Biochemist: The target is the catalytic subunit of molybdopterin synthase, from the Bacteroidota/Chlorobiota group, and the binder is a nanobody.

Target sequence: MEPPSDRDWWSALTEEPLDVGAVHAFLADERAGGTCVFVGTSRRWTDGAETDLLTYEAYPDMAEAELARLAVVAAERWDAVKVAVLHRTGAVPPPEASVAVGVACPHRAEAFEAARWLIDTLKESVPIWKTEHADRDA

Starting nanobody: QVQLQESGGGLVQAGGSLRLSCAASGTTSRFDDMGWYRQAPGKEREFVATIFYKGTTYYADSVKGRFTISRDNAKNTVYLQMNSLKPEDTAVYYCAVRSADSPPRPYWGQGTQVTVSS

This is the structural model for those sequences.
């Protein structure tokens, strides 16, 4: 997956593993003094239950539009110089990343606030469903 | 409470144009984004276009180059200029707006029918 070259916000829905290094590289900008990256990962254990695999399904056109919308809103509300919002679909085995959000701002407070808002809002509004599989294959 | 007044739908021949409007009113500090979605019979609702408070636009690929979204922040009104209409554009078009003060769910309009005849 490739970051955009023609704008300062990057949204993507992909079946490929997320490249958090590329997200960090995209966010680098001489205008920024604070960058916050959040990575949500698949966990082996949730509330005491073992999860062997997460799968994520999406309504792709709506999910892509919503990810783009969130990136632009975050950039406008916190005056971010760059924003990235990426979500993986398909199988995401522990400990792989399912979501990466990143915000670069002139100062750190806004970067933290926008990143927090992005991940919290994304979980509420993006039409992506996860299914936890506790498969005990022989 | 946010209220939406949609207008501008109707029947048009292929190749024609329509302009949709949606005026938002109610108690809020500002609307982060205002946009349009559409739903054809038997199909799922799909994204059409969004315009953000500072003027950034985002379009579905199927309408790029034919549709133009704009907004008037003083009137809290979003417009969709639809040119070069095709029968495939036939749908109910829904205005969707989001306020800076509310949860991430949009406020939805009632919908306006756009019908493009061959």
């Amino acid at each position: 997956m490739e970051p955009p070259s023609d704008r300062d916000w990057w949204s993507a829905l992909t079946e490929e593993p997320l490249d958090v290094g590329a997200v960090h590289a995209f966010l680098a900008d001489e205008r920024a003094g604070g960058t916050c990256v959040f990575v949500g990962t698949s966990r082996r254990w949730t509330d005491g239950a073992e999860t062997d695999l997460l799968t994520y399904e999406a309504y792709p056109d709506m999910a892509e539009a919503e990810l783009a919308r969130l990136a632009v809103v975050a950039a406008e509300r916190w005056d971010a110089v760059k924003v990235a919002v990426l979500h993986r679909t398909g199988a995401v085995p522990p400990p792989e990343a399912s979501v990466a959000v990143g915000v670069a701002c002139p100062h750190r407070a806004e970067a933290f606030e926008a990143a927090r808002w992005l991940i919290d809002t994304l979980k509420e509004s993006v039409p992506i469903w996860k299914t936890e599989h506790a498969d005990r294959d022989a | 409470q946010v209220q939406l007044q949609e207008s501008g739908g109707g029947l048009v021949q292929a190749g024609g144009s329509l302009r949709l409007s949606c005026a938002a009113s109610g108690t809020t500090s500002r609307f982060d984004d205002m946009g349009w979605y559409r739903q054809a019979p038997g199909k799922e609702r799909e994204f059409v276009a969004t315009i953000f408070y500072k003027g950034t636009t985002y379009y579905a690929d199927s309408v790029k180059g034919r549709f133009t979204i704009s907004r008037d922040n003083a009137k809290n009104t979003v417009y969709l200029q639809m040119n070069s209409l095709k029968p495939e554009d036939t749908a109910v078009y829904y205005c969707a707006v989001r306020s800076a003060d509310s949860p991430p769910r949009p406020y939805w309009g009632q919908g306006t029918q756009v019908t493009v005849s061959s």

What does the site look like?

Structural biologist: It is mostly helical. Numbering each chain sequentially, rather than by an antibody scheme, the target presents nonpolar Ala65, Ala68, Val72 and Val73 among charged Glu66, Arg69, Glu76 and Arg77, along with Trp9, Asp79 and a patch around Glu124. All the structures and outcomes here are computed predictions, untested by experiment.

Biochemist: The first step makes two replacements in CDR2, Lys54→Arg and Tyr58→His. What happens?

Structural biologist: Lys54 lies against the target's Glu76, hydrogen-bonds with it and forms a salt bridge to Asp79, while Tyr58 covers the target's Trp9, Ala65 and Ala68. The pair is predicted to destabilize the complex. Arg54 keeps lysine's contacts, but His58 only grazes Trp9 and Val72. The nanobody shifts, gaining loop contacts but losing framework packing against the target's Tyr59 and Met62. Poorer coverage of the nonpolar patch may be responsible.

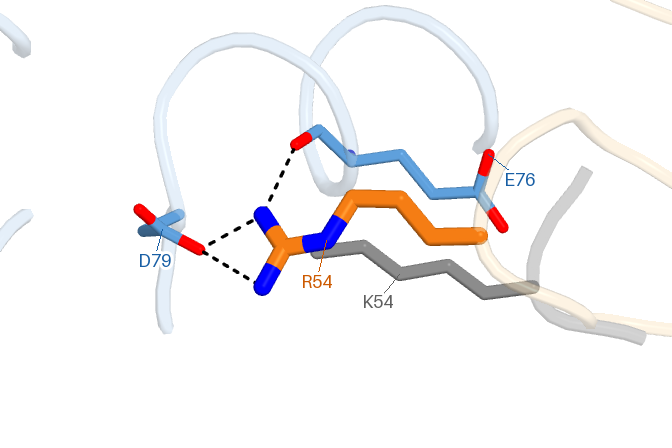
Lys54→Arg beside target Glu76 and Asp79, with the old side chain gray, the new one orange and target residues blue. Here and below, any dashes link polar atoms that lie close in one sampled model; the description keeps to bonds found in a majority of the models.

Biochemist: Back on the starting sequence, what about Arg98→Glu with Pro104→Asn in CDR3?

Structural biologist: Arg98 pairs with the target's Glu66 and rests against its like-charged Arg69. Pro104 sits on the target's Thr121, Glu124 and Ser125. By the model, this variant is far less likely to bind. It has no reliable placement, but I suspect that Glu66 repels the new glutamate, or that proline's packing is missed.

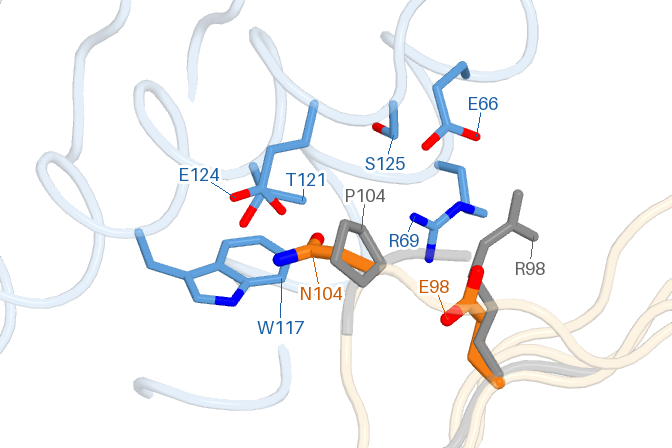
Arg98→Glu and Pro104→Asn overlaid on the earlier pose, near target Glu66, Arg69 and Glu124.

Biochemist: And Asp33→Trp alone, in CDR1?

Structural biologist: Asp33 lies against the target's Arg69 in a salt bridge. Replacing it is predicted to destabilize the complex greatly, leaving the arrangement uncertain. Tryptophan removes the complementary charge and adds bulk, and either could matter.

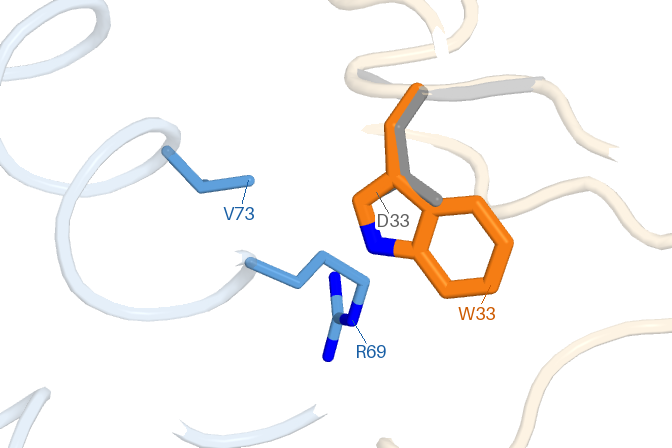
Asp33→Trp overlaid on the earlier pose, near target Arg69 and Val73.

Biochemist: What does Lys54→Arg do by itself?

Structural biologist: Lysine engages the target's Glu76 and Asp79. With arginine, the nanobody is about as likely to bind, by the model, so lysine stays. Both long, positive side chains make the same contacts, which points to His58 as the trouble in the first step.

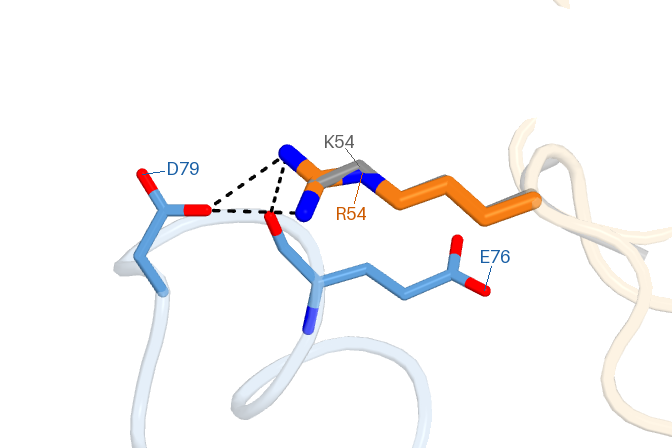
Lys54→Arg beside target Glu76 and Asp79.

Biochemist: How about Asp33→Leu with Tyr53→His?

Structural biologist: Asp33 has its salt bridge to the target's Arg69, and Tyr53, in CDR2, just brushes the target's Glu76. Binding becomes much less likely, by the model, with no dependable structure. Leucine is far smaller than tryptophan but also uncharged, so the lost salt bridge is a plausible common cause, though His53 may contribute.

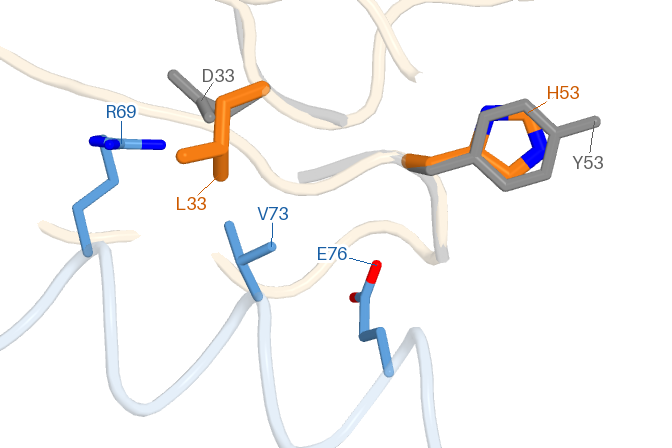
Asp33→Leu and Tyr53→His overlaid on the earlier pose, near target Arg69, Val73 and Glu76.

Biochemist: What comes of Gly55→Tyr with Arg98→Gln?

Structural biologist: Gly55, in CDR2, hardly reaches the target's Glu76, while Arg98 meets its Glu66 and Arg69. The prediction is a strongly destabilized complex whose contacts cannot be trusted. Tyrosine might strain a turn suited to glycine, and glutamine cannot form a salt bridge, but the two effects are not separated.

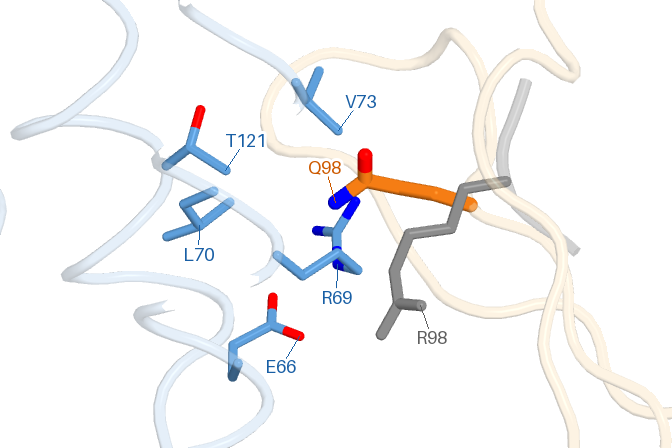
Arg98→Gln overlaid on the earlier pose, near target Glu66 and Arg69.

Biochemist: And Tyr53→Ser with Tyr58→Ile?

Structural biologist: Tyr53 skims the target's Glu76, and Tyr58 spans its Trp9, Ala65 and Ala68. Together the replacements are predicted to stabilize the complex, and both enter the working design. Ser53 hydrogen-bonds to Glu76, Ile58 fits against Trp9, Ala68 and Val72, and the binder's Ala100 gains a backbone hydrogen bond to the target's Arg77. A small hydroxyl group suits a carboxylate and a branched hydrocarbon suits a nonpolar patch, so either could supply the gain.

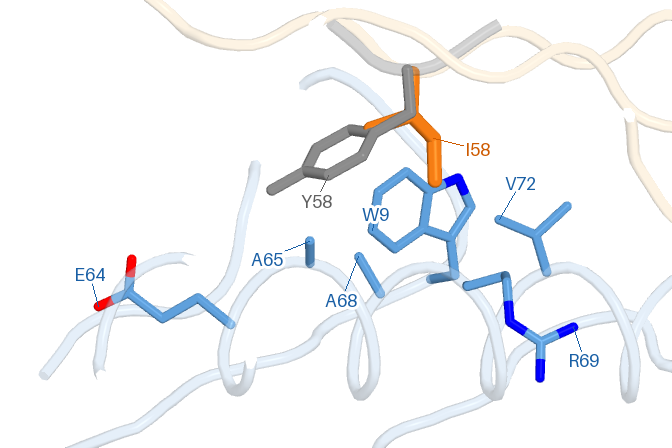
Tyr58→Ile among target Trp9, Ala65, Ala68 and Val72.

Biochemist: From there, what do Phe52→Tyr and Lys54→Arg do?

Structural biologist: Phe52, in CDR2, lies across the target's Arg69, Val72 and Val73, and Lys54 still meets its Glu76 and Asp79. The variant is far less likely to bind, by the model, and cannot be placed with confidence. Since Arg54 was neutral earlier, suspicion falls on tyrosine's hydroxyl, which may be costly to bury near the valines.

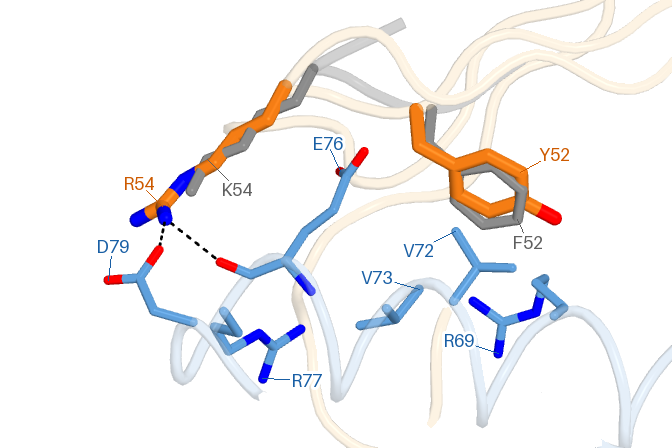
Phe52→Tyr and Lys54→Arg near target Arg69, Val72, Val73, Glu76 and Asp79.

Biochemist: What about Pro103→His in CDR3?

Structural biologist: Pro103 rests on the target's Glu124. Histidine makes binding more likely, by the model, and joins the working design. It hydrogen-bonds to the target's Arg69 and leans on Val73, while the binder's Pro104 picks up Glu124. These contacts apparently outweigh the loss of two others, binder Asp32 with Val73 and binder Ala100 with Arg77.

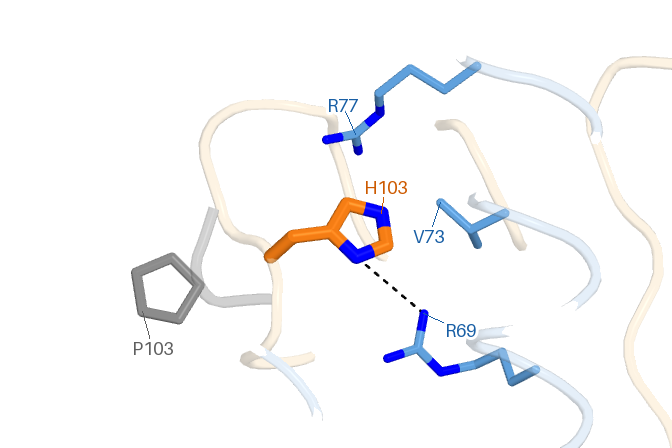
Pro103→His near target Arg69, Val73 and Arg77, with the old binder overlaid on the new pose.

Biochemist: The next step pairs Ile58→Arg with Ala100→Pro. How does it fare?

Structural biologist: Ile58 now sits against the target's Trp9 and Ala68, and Ala100, in CDR3, only grazes its Arg77. This step is predicted to destabilize the complex. Arg58 makes only glancing contact, and Pro100 remains marginal. Elsewhere, binder Ser53 and His103 gain contacts, while Pro104 leaves the target's Thr121. As with histidine, a polar residue at 58 probably serves the nonpolar patch poorly, though proline could also disturb CDR3.

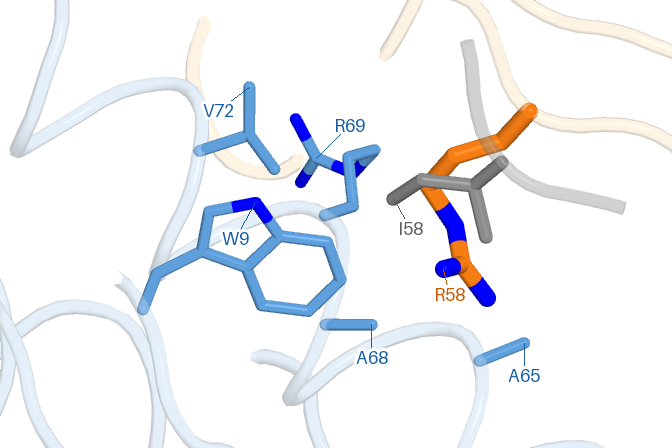
Ile58→Arg near target Trp9, Ala65 and Ala68.

Biochemist: And Pro104→Ser alone?

Structural biologist: The proline ring nestles against the target's Thr121, Glu124 and Ser125. By the model, the serine variant is less likely to bind. Ser104 finds no lasting partner, and neighboring His103 slips off the target's Val73, suggesting that proline both packs and shapes the loop.

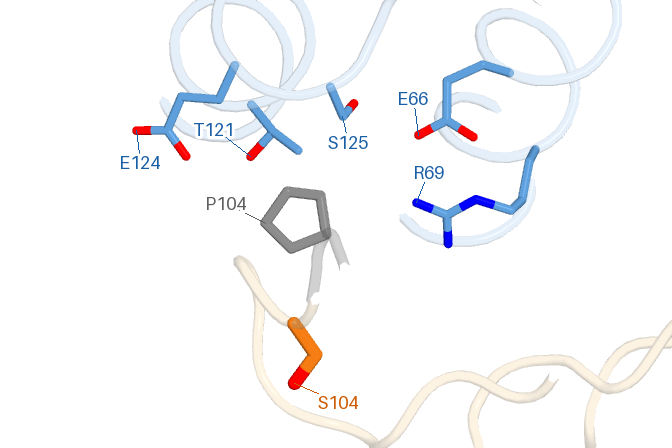
Pro104→Ser near target Thr121, Glu124 and Ser125.

Biochemist: What happens with Phe52→Val?

Structural biologist: Phe52 covers the target's Arg69, Val72 and Val73. Predicted stability is essentially unchanged, and the working design keeps phenylalanine. Val52 touches Val72 and Glu76, while Ser53 adds a backbone hydrogen bond to the target's Glu76 and His103 reaches its Trp117. A smaller nonpolar side chain seems able to stand in for the ring.

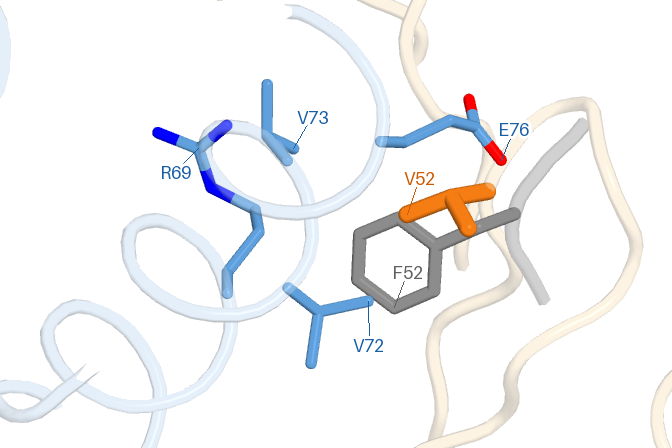
Phe52→Val near target Arg69, Val72, Val73 and Glu76.

Biochemist: And Phe52→Arg with Thr56→Asp?

Structural biologist: Both original CDR2 residues contact the target's Val72, with Phe52 also on Arg69 and Val73. A large destabilization is predicted, and no trustworthy arrangement emerges. Burying charges against valines is probably unfavorable, and the target's Arg69 may repel Arg52.

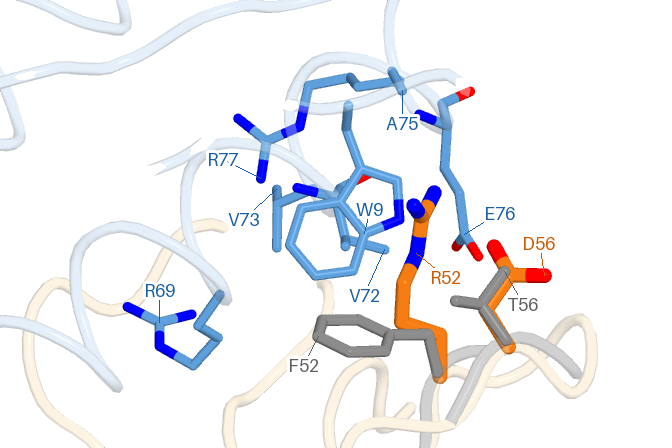
Phe52→Arg and Thr56→Asp overlaid on the earlier pose, near target Arg69, Val72 and Val73.

Biochemist: Phe52→Tyr and Lys54→Arg come up again, now with His103 present. What is the result?

Structural biologist: Phe52 still spans the target's Arg69, Val72 and Val73, and Lys54 its Glu76 and Asp79. Once more the nanobody is far less likely to bind, by the model, and its position is unresolved. With valine tolerated at 52, added polarity there is a reasonable explanation, although tyrosine is not examined alone.

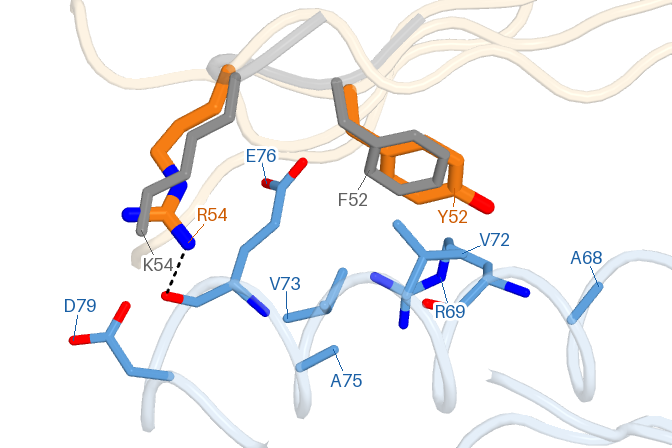
Phe52→Tyr and Lys54→Arg beside target Arg69, Val72, Val73, Glu76 and Asp79.

Biochemist: What about Lys54→Arg with Arg98→His?

Structural biologist: Lys54 holds the target's Glu76 and Asp79, while Arg98 bridges to its Glu66 but lies close to its positive Arg69. This pair is predicted to stabilize the complex, and both are carried forward. Arg54 preserves lysine's contacts. His98 gives up the salt bridge but rests on Arg69 and hydrogen-bonds to it, and the binder's Asp32 returns to the target's Val73. A mostly neutral histidine may relieve repulsion while retaining packing, though it is not isolated here. Glutamate and glutamine would also remove that repulsion, so either the ring matters or their accompanying replacements did the harm.

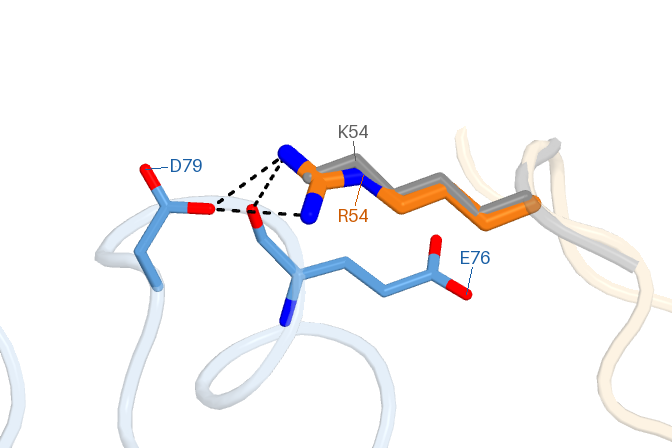
Lys54→Arg near target Glu76 and Asp79.

Biochemist: And Asp33→Glu with Arg54→Ser?

Structural biologist: Asp33 forms a salt bridge with the target's Arg69, and Arg54 with its Asp79, while also holding Glu76. By the model, binding is much less likely. Glu33 keeps its bridge, but Ser54 offers only a hydrogen bond to Glu76. Binder Asp32 loses Val73 and Ser53 loses its bond to Glu76, although Ile58 reaches Arg69 and binder Arg105 pairs with the target's Glu124. Losing the long, positive side chain at 54 is a plausible cause, but glutamate's extra length may also displace its neighbors.

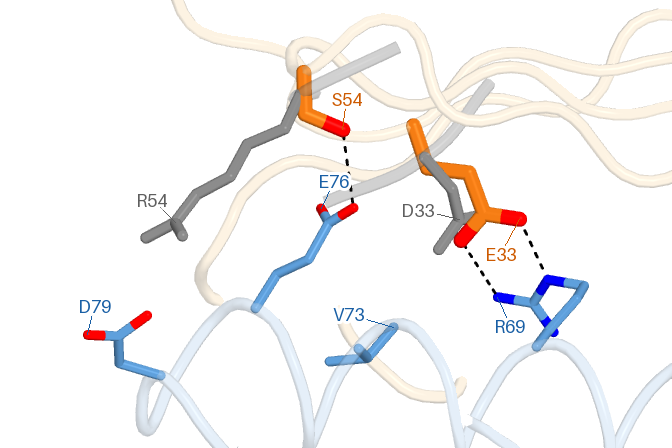
Asp33→Glu and Arg54→Ser near target Arg69, Val73, Glu76 and Asp79.

Biochemist: Which design comes out best overall?

Structural biologist: The one carrying Tyr53→Ser, Lys54→Arg, Tyr58→Ile, Arg98→His and Pro103→His. By the model, it is far more likely to bind than the start, and its interface is confidently predicted.

Final nanobody: QVQLQESGGGLVQAGGSLRLSCAASGTTSRFDDMGWYRQAPGKEREFVATIFSRGTTIYADSVKGRFTISRDNAKNTVYLQMNSLKPEDTAVYYCAVHSADSHPRPYWGQGTQVTVSS

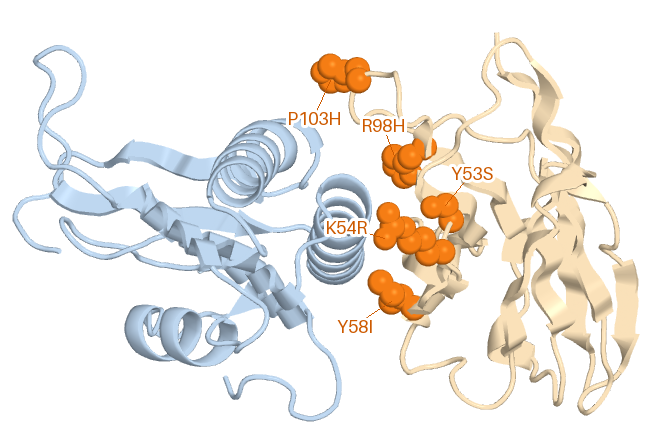
The whole final complex, with the target pale blue, the binder pale orange and side chains that differ from the start as orange spheres.

Biochemist: So what does this target want from a binder?

Structural biologist: The predictions favor nonpolar side chains over the target's Trp9, Ala68, Val72 and Val73: isoleucine at binder position 58, and phenylalanine or valine at 52. Around the target's Arg69, they favor aspartate at 33 for a salt bridge and histidine at 98 for a hydrogen bond. Histidine is also preferred at 103, though its contacts are not evident in the final complex. The target's acidic Glu76 and Asp79 suit serine at 53 and lysine or arginine at 54, while its Glu124 and Ser125 suit proline at 104.

The predictions argue against uncharged bulk at 33, polar or charged groups at 52 and 58, a short side chain at 54, and removing Pro104. The warnings for 33 and 104 have support from single replacements, whereas the others are inferred from pairs.